Reading a Mixed Surface: Antibody Edits Against a Zinc-Finger Domain Protein

Some target surfaces offer a broad greasy pocket to fill. This one mixes its chemistry: acidic side chains lie close to exposed aromatic rings, a proline, a leucine or two and a few lysines. A binder has to answer the charges without giving up the nonpolar contact that usually holds an interface together. The target is a transcription factor zinc-finger domain-containing protein from Methylophaga, and the binder is an antibody Fv, with a heavy chain (HC) and a light chain (LC).

Structures and effects on binding alike come from a prediction model scoring its own interfaces; nothing here was measured.

Target sequence: MSDKCKCMKPPFFYLDFDSIDIGEDGLGEITVDTCKRCGTKWIKYLIEEPQLTKSGRWWRALIGKNEENKISANTPKTYIENQDWCFVGGSYFDGEVHKKERPICIH
Starting antibody: VH: EVQLVESGGGLVQPGGSLRLSCAASGFSINLKWIHWVRQAPGKGLEWIGEIFPSKNVKNVHEKFKDRFTISVDKAKNSAYLQMNSLRAEDTAVYYCTRERLPIEGFGYEMVWGQGTLVTVSS VL: DIQLTQSPSSLSASVGDRVTITCRASESVRLGRVNFLQWYQQKPGKAPKLLIYAASYLQSGVPSRFSGSGSGTDFTLTISSLQPEDFATYYCQQDLKLVTFGQGTKLEIK

Residues are numbered sequentially along each chain. In the starting model, HC S28 and N30 hydrogen-bond to target E24, while HC K32 and R100 form salt bridges with target E29. HC W33 and F52 rest against target P50. On the other chain, LC Y53 and Y57 meet target Y14 and F13. Each candidate below is built on the best design so far.

1. The first candidate pairs LC Y53→T with LC D95→E. Y53 lies against target Y14, while D95 makes only slight contact with target K54. The pair underperforms the starting design in silico, and neither swap is kept. The model no longer settles on a trustworthy placement. Threonine lacks the ring that tyrosine sets against Y14, which may contribute, but the two swaps can't be separated.

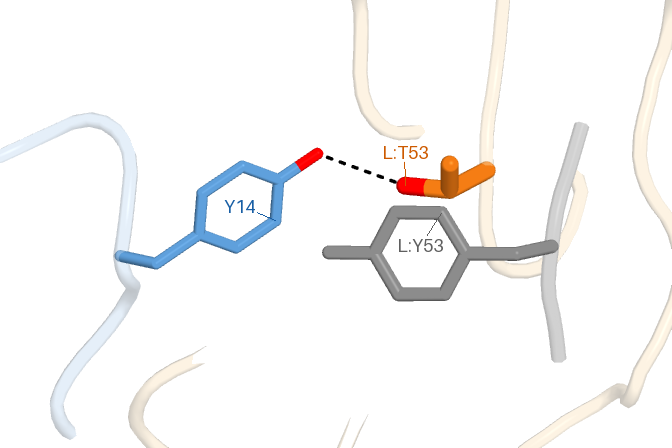
LC Y53→T near target Y14, with the old side chain in gray, the new one in orange and the target in blue. Each close-up shows one of several predicted models, with close polar atoms joined by dashes; only those that persist from model to model count as bonds in the text.

2. Next come HC F52→W, HC G105→P and LC L98→G together. F52 sits against target E48 and P50, G105 lightly touches F12 and Y14, and L98 has no lasting target contact. In silico this candidate falls far short of the best design so far, which stays unchanged. Its binding pose is not reliable enough to read new contacts from. Proline is much more rigid than glycine, so G105→P is one possible culprit among three.

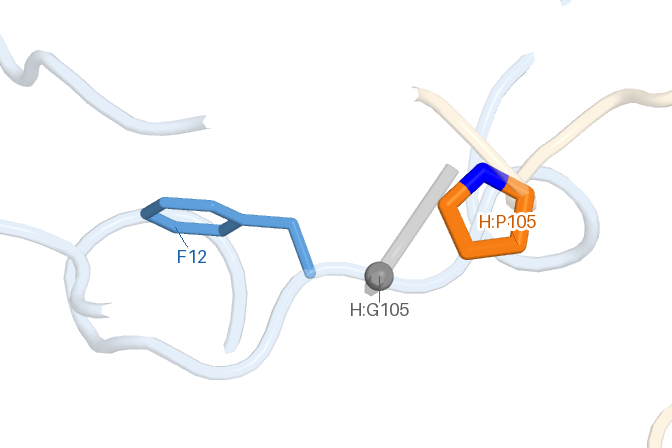
HC G105→P near target F12, with the variant laid onto the earlier design's pose.

3. HC F52→W returns, now beside HC P102→F and LC S60→I. P102 has a glancing contact with target S55, and S60 has similar ones with Y14 and L15. This trio outperforms the starting design in silico, so all three swaps are carried forward. W52 keeps its hold on E48 and P50, the backbone of F102 hydrogen-bonds to target Y92, and I60 now rests on L15. Added nonpolar surface is a likely help, though the gain belongs to the set.

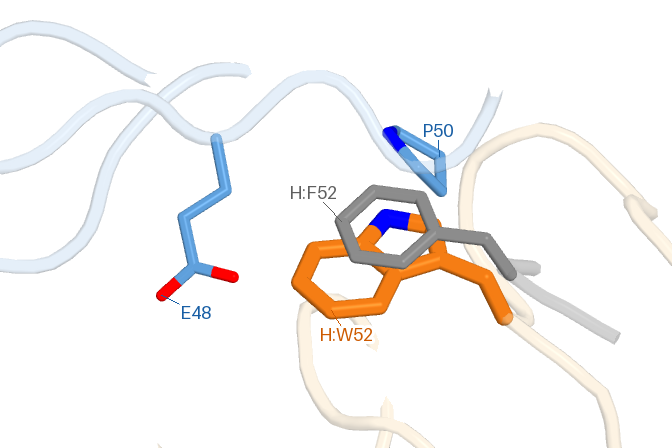
HC F52→W beside target E48 and P50.

4. A single swap follows: HC L31→K. L31 nestles among target E24, L27, G28 and E29. Despite two acidic neighbors that might welcome a lysine, the candidate underperforms by a wide margin in silico, and L31 stays. No dependable pose remains. The likely reason is that this spot depends more on leucine's nonpolar contact than on another positive charge.

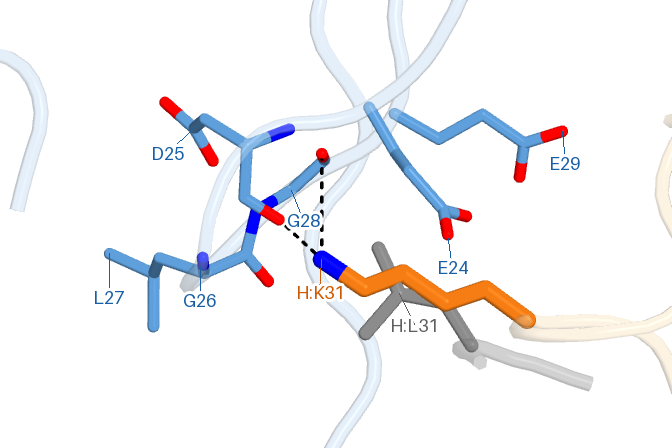
HC L31→K among target residues E24 to E29.

5. This candidate combines HC F102→L, LC D95→S and LC L96→K. The backbone of F102 hydrogen-bonds to target Y92; D95 pairs its charge with target K54 and also bonds to it through its backbone; L96 only grazes T53 and K54. The predicted loss is large, and the best design so far is retained. The modelled placement becomes unreliable. Serine removes the charge facing K54 while L96→K adds a like charge nearby, a plausible but unseparated cause.

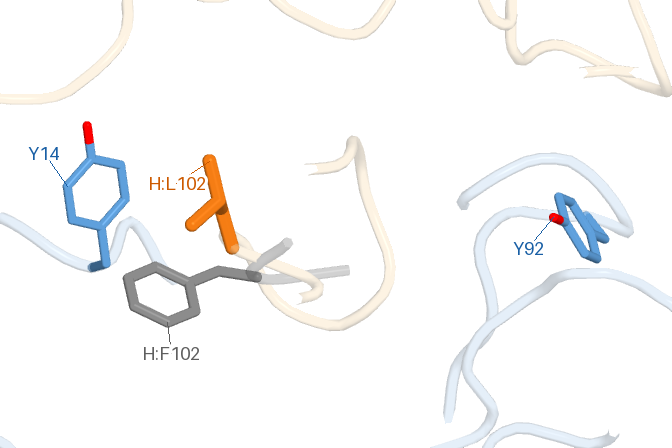
HC F102→L near target Y14 and Y92.

6. HC I103→P, LC V34→I and LC I60→S are tried together. I103 lies against target L46, V34 against Y92 and I60 against L15. Far weaker predicted binding is the result, and none of the three is adopted. The model loses confidence in how the chains meet the target. Two of the swaps trim or reshape nonpolar side chains that face nonpolar partners, which may matter, but no single one can be blamed.

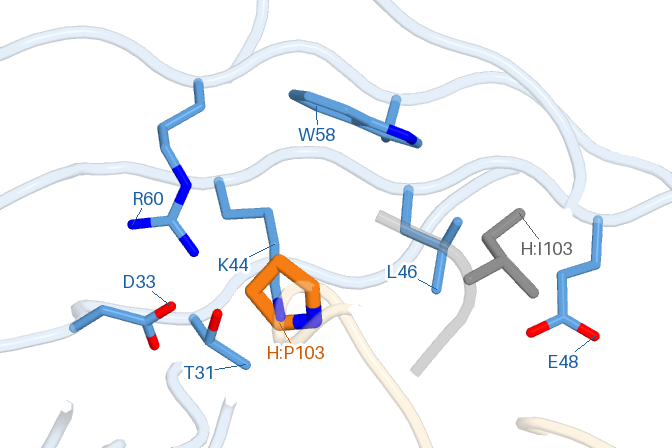
HC I103→P in the region around target L46, with the variant laid onto the earlier design's pose.

7. LC Y53→F changes one residue by removing its hydroxyl. Y53 both hydrogen-bonds to target Y14 and stacks its bulk against it. The swap outperforms the best design so far in silico and is carried forward. F53 keeps the contact with Y14 but gives up the hydrogen bond. The contacts alone don't explain a gain; perhaps the less polar ring simply suits this aromatic neighbor better.

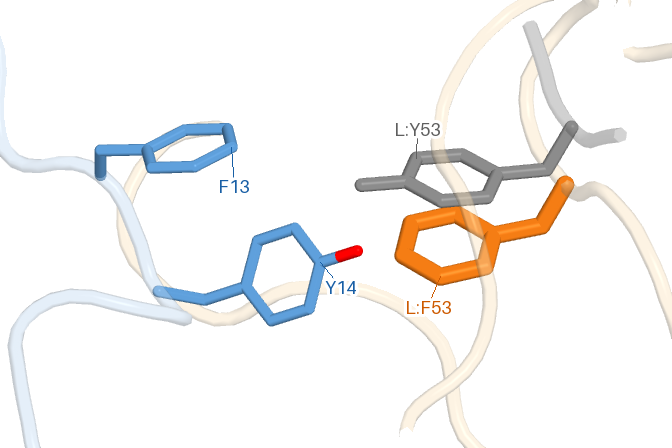
LC Y53→F beside target F13 and Y14.

8. HC R100→L is paired with LC Y57→D. R100 holds a salt bridge with target E29, and Y57 covers target F13. Together they underperform severely in silico, leaving the best design so far as it was. No pose can be trusted. One swap discards a positive charge facing an acid, and the other puts a negative charge where an aromatic ring met another; either or both could be responsible.

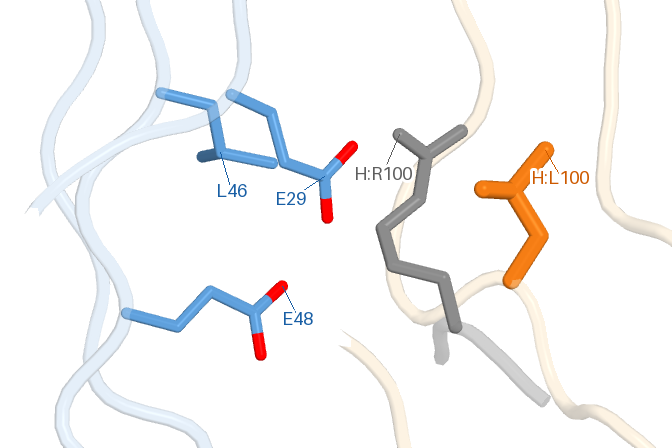
HC R100→L near target E29, L46 and E48, with the variant laid onto the earlier design's pose.

9. HC L101→G and LC G32→A are both small-residue swaps. L101 leans on target K54, while G32 has no steady target contact. The pair outperforms the best design so far in silico, and both swaps are carried forward. Neither new residue holds the target steadily. Instead, contacts appear elsewhere: HC L31 with G26, K32 with E29 and V57 with P50. Losing the bulk of L101 may let the rest settle better, but the pair leaves that open.

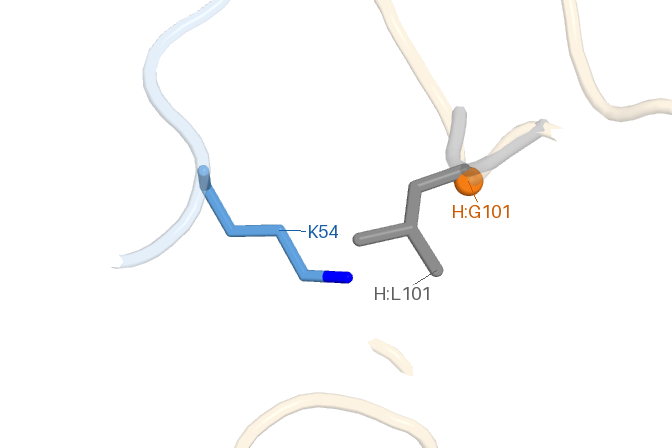
HC L101→G near target K54.

10. HC N30→R tests a charged residue where N30 already hydrogen-bonds to target E24 and rests against it. The candidate performs about on par with the best design so far in silico, so N30 is kept. R30 trades the hydrogen bond for a salt bridge with E24 and stays in contact. Asparagine and arginine both seem able to satisfy this acid, with no clear advantage to either.

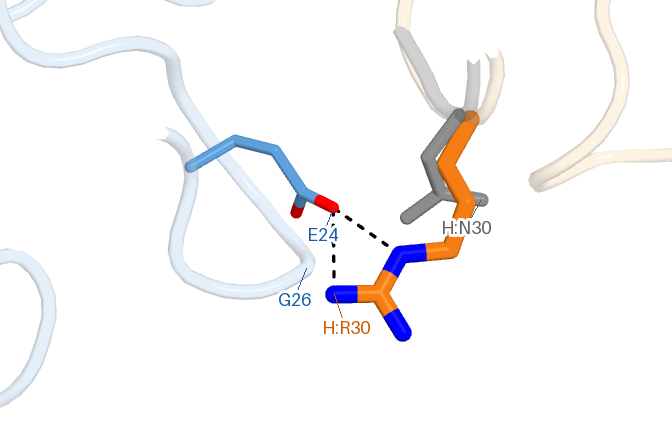
HC N30→R near target E24 and G26.

11. HC W33→I alters the tryptophan resting on target P50. Alone, it causes a large predicted loss, and W33 remains. I33 has no steady target contact. Nearby, L31 loses G26, K32 loses its packing with E29 and K55 loses P50, while W52 gains Q51 and I103 gains S55. Isoleucine is probably too small, and lacks the flat aromatic face, to replace tryptophan against this proline.

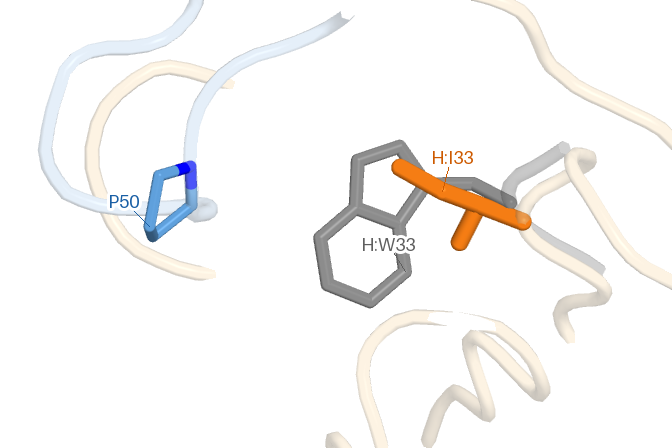
HC W33→I beside target P50.

12. HC L31→F, HC W33→V and LC Y57→F arrive as a trio. L31 touches target residues from E24 to E29, W33 rests on P50, and Y57 lies against F13 and Y14. This candidate also trails far behind in silico, and nothing is carried forward. Its pose is too uncertain to interpret. Valine, like isoleucine before it, lacks tryptophan's broad aromatic surface, so W33→V is a reasonable suspect, though the other two swaps remain untested alone.

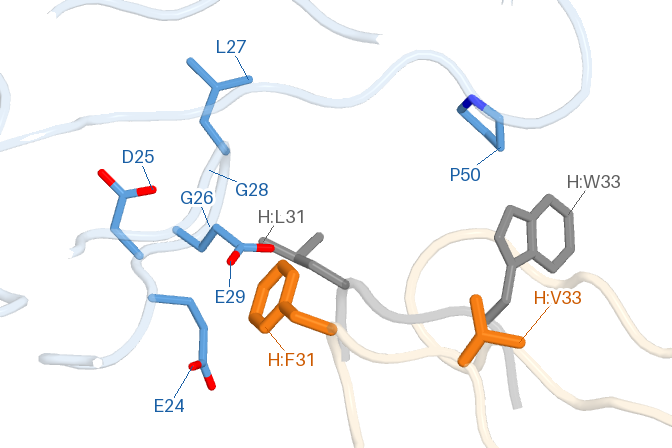
HC L31→F and W33→V near target E24 to E29 and P50.

13. LC R33→Y and LC F36→D come as a pair. The side chain of R33 hydrogen-bonds to the backbone of target G95, and F36 covers part of target K54. Predicted binding drops sharply, and both original residues stay. The model finds no credible arrangement. Aspartate could in principle attract K54, but it gives up the nonpolar bulk of phenylalanine; how much each swap contributes is unknown.

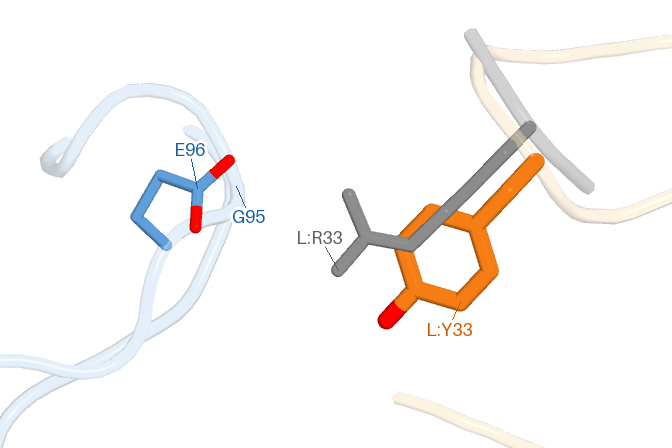
LC R33→Y near target G95 and E96, with the variant laid onto the earlier design's pose.

14. HC F27→I, HC S28→P and LC L31→M form the next set. F27 only brushes target D21, S28 hydrogen-bonds to E24 and sits against it, and LC L31 lies on K54. The set is far inferior in silico to the best design so far, which is kept. Its predicted pose falls apart. Proline has no hydroxyl to offer E24, one likely cost among three changes.

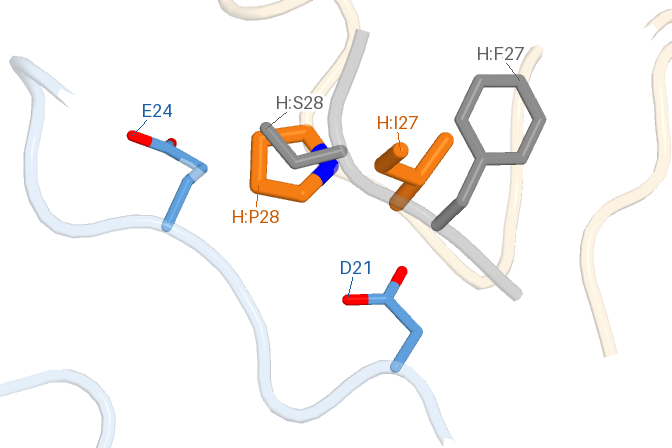
HC S28→P and F27→I near target D21 and E24, with the variant laid onto the earlier design's pose.

15. LC D95→Y tests that position alone. D95 has a salt bridge with target K54 plus a hydrogen bond to it from its own backbone. In silico the swap underperforms heavily, so D95 stays. Y95 keeps the backbone bond but not the salt bridge, and the whole pose shifts: HC S28 loses its packing with E24, K55 its salt bridge with E49 and I103 its contact with L46. An uncharged tyrosine can't replace aspartate's charge pairing with lysine.

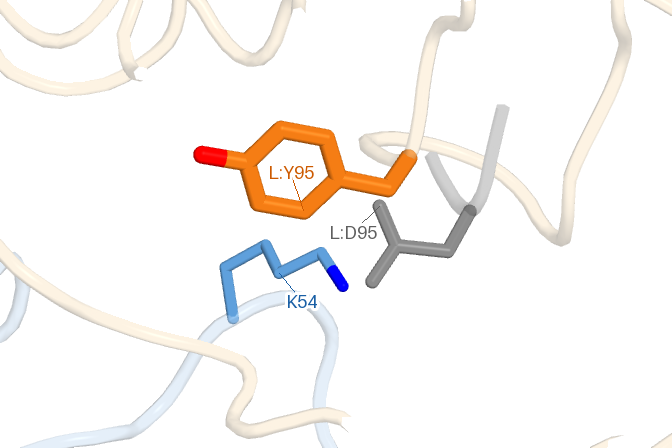
LC D95→Y beside target K54.

16. HC W52→F restores the starting residue within the improved design. W52 spans target E48 and P50. The candidate underperforms in silico, by a clear but not drastic margin, and W52 is kept. F52 still meets P50 but no longer E48. Tryptophan's larger surface probably explains the difference.

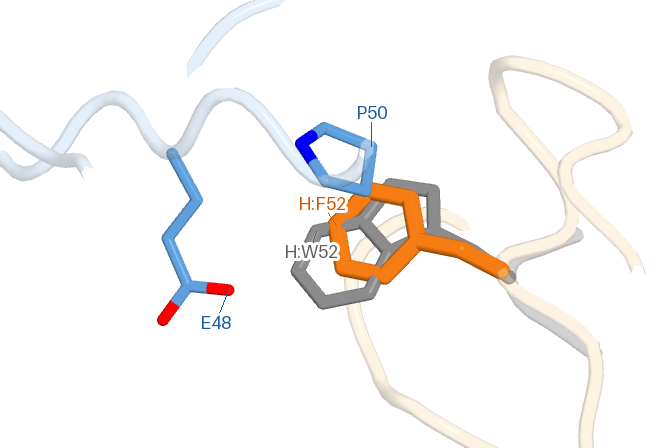
HC W52→F beside target E48 and P50.

The overall best is therefore the design from the ninth candidate. It carries HC F52→W, P102→F and L101→G with LC S60→I, Y53→F and G32→A, and is predicted to be far better than the start, with moderate confidence in its modelled interface.

Final antibody: VH: EVQLVESGGGLVQPGGSLRLSCAASGFSINLKWIHWVRQAPGKGLEWIGEIWPSKNVKNVHEKFKDRFTISVDKAKNSAYLQMNSLRAEDTAVYYCTRERGFIEGFGYEMVWGQGTLVTVSS VL: DIQLTQSPSSLSASVGDRVTITCRASESVRLARVNFLQWYQQKPGKAPKLLIFAASYLQIGVPSRFSGSGSGTDFTLTISSLQPEDFATYYCQQDLKLVTFGQGTKLEIK

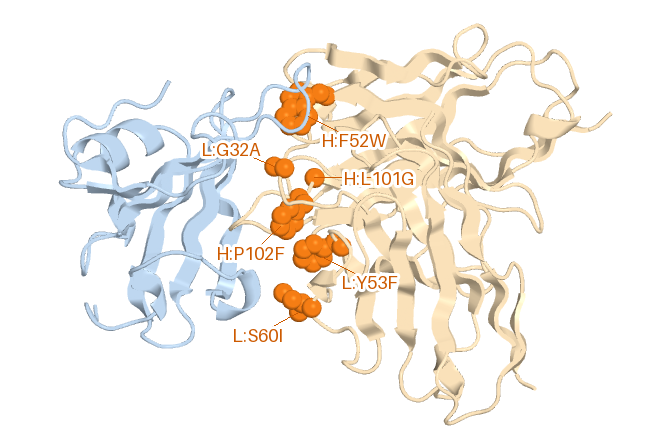
The whole final complex, with the target in pale blue, the binder in pale orange and the side chains that differ from the start as orange spheres.

What does this target want from a binder? The predictions favor broad aromatic side chains against target P50. HC W33 is the firmest case, since isoleucine alone is very costly, and at HC 52 tryptophan beats phenylalanine. HC L31 should stay nonpolar, even with acids around it: lysine fails there, while phenylalanine was tried only in company.

Charge helps where it has a partner. LC D95 answers target K54, and losing its charge to tyrosine is expected to cost a great deal. HC K32 faces E29, and HC 30 can meet E24 as either asparagine or arginine. On the light chain, an aromatic ring at 53 suits target Y14, with phenylalanine favored over tyrosine.

Other lessons are softer because edits came together. Isoleucine at LC 60, phenylalanine at HC 102 and glycine at HC 101 all arrived in winning sets, without proof of individual credit. Proline at HC 28, 103 or 105, and an acid at LC 36 or 57, appeared only in losing sets, so they call for caution rather than a ban. Above all, the predictions advise against trading nonpolar contact for charge at HC 31, or shrinking the tryptophan at HC 33.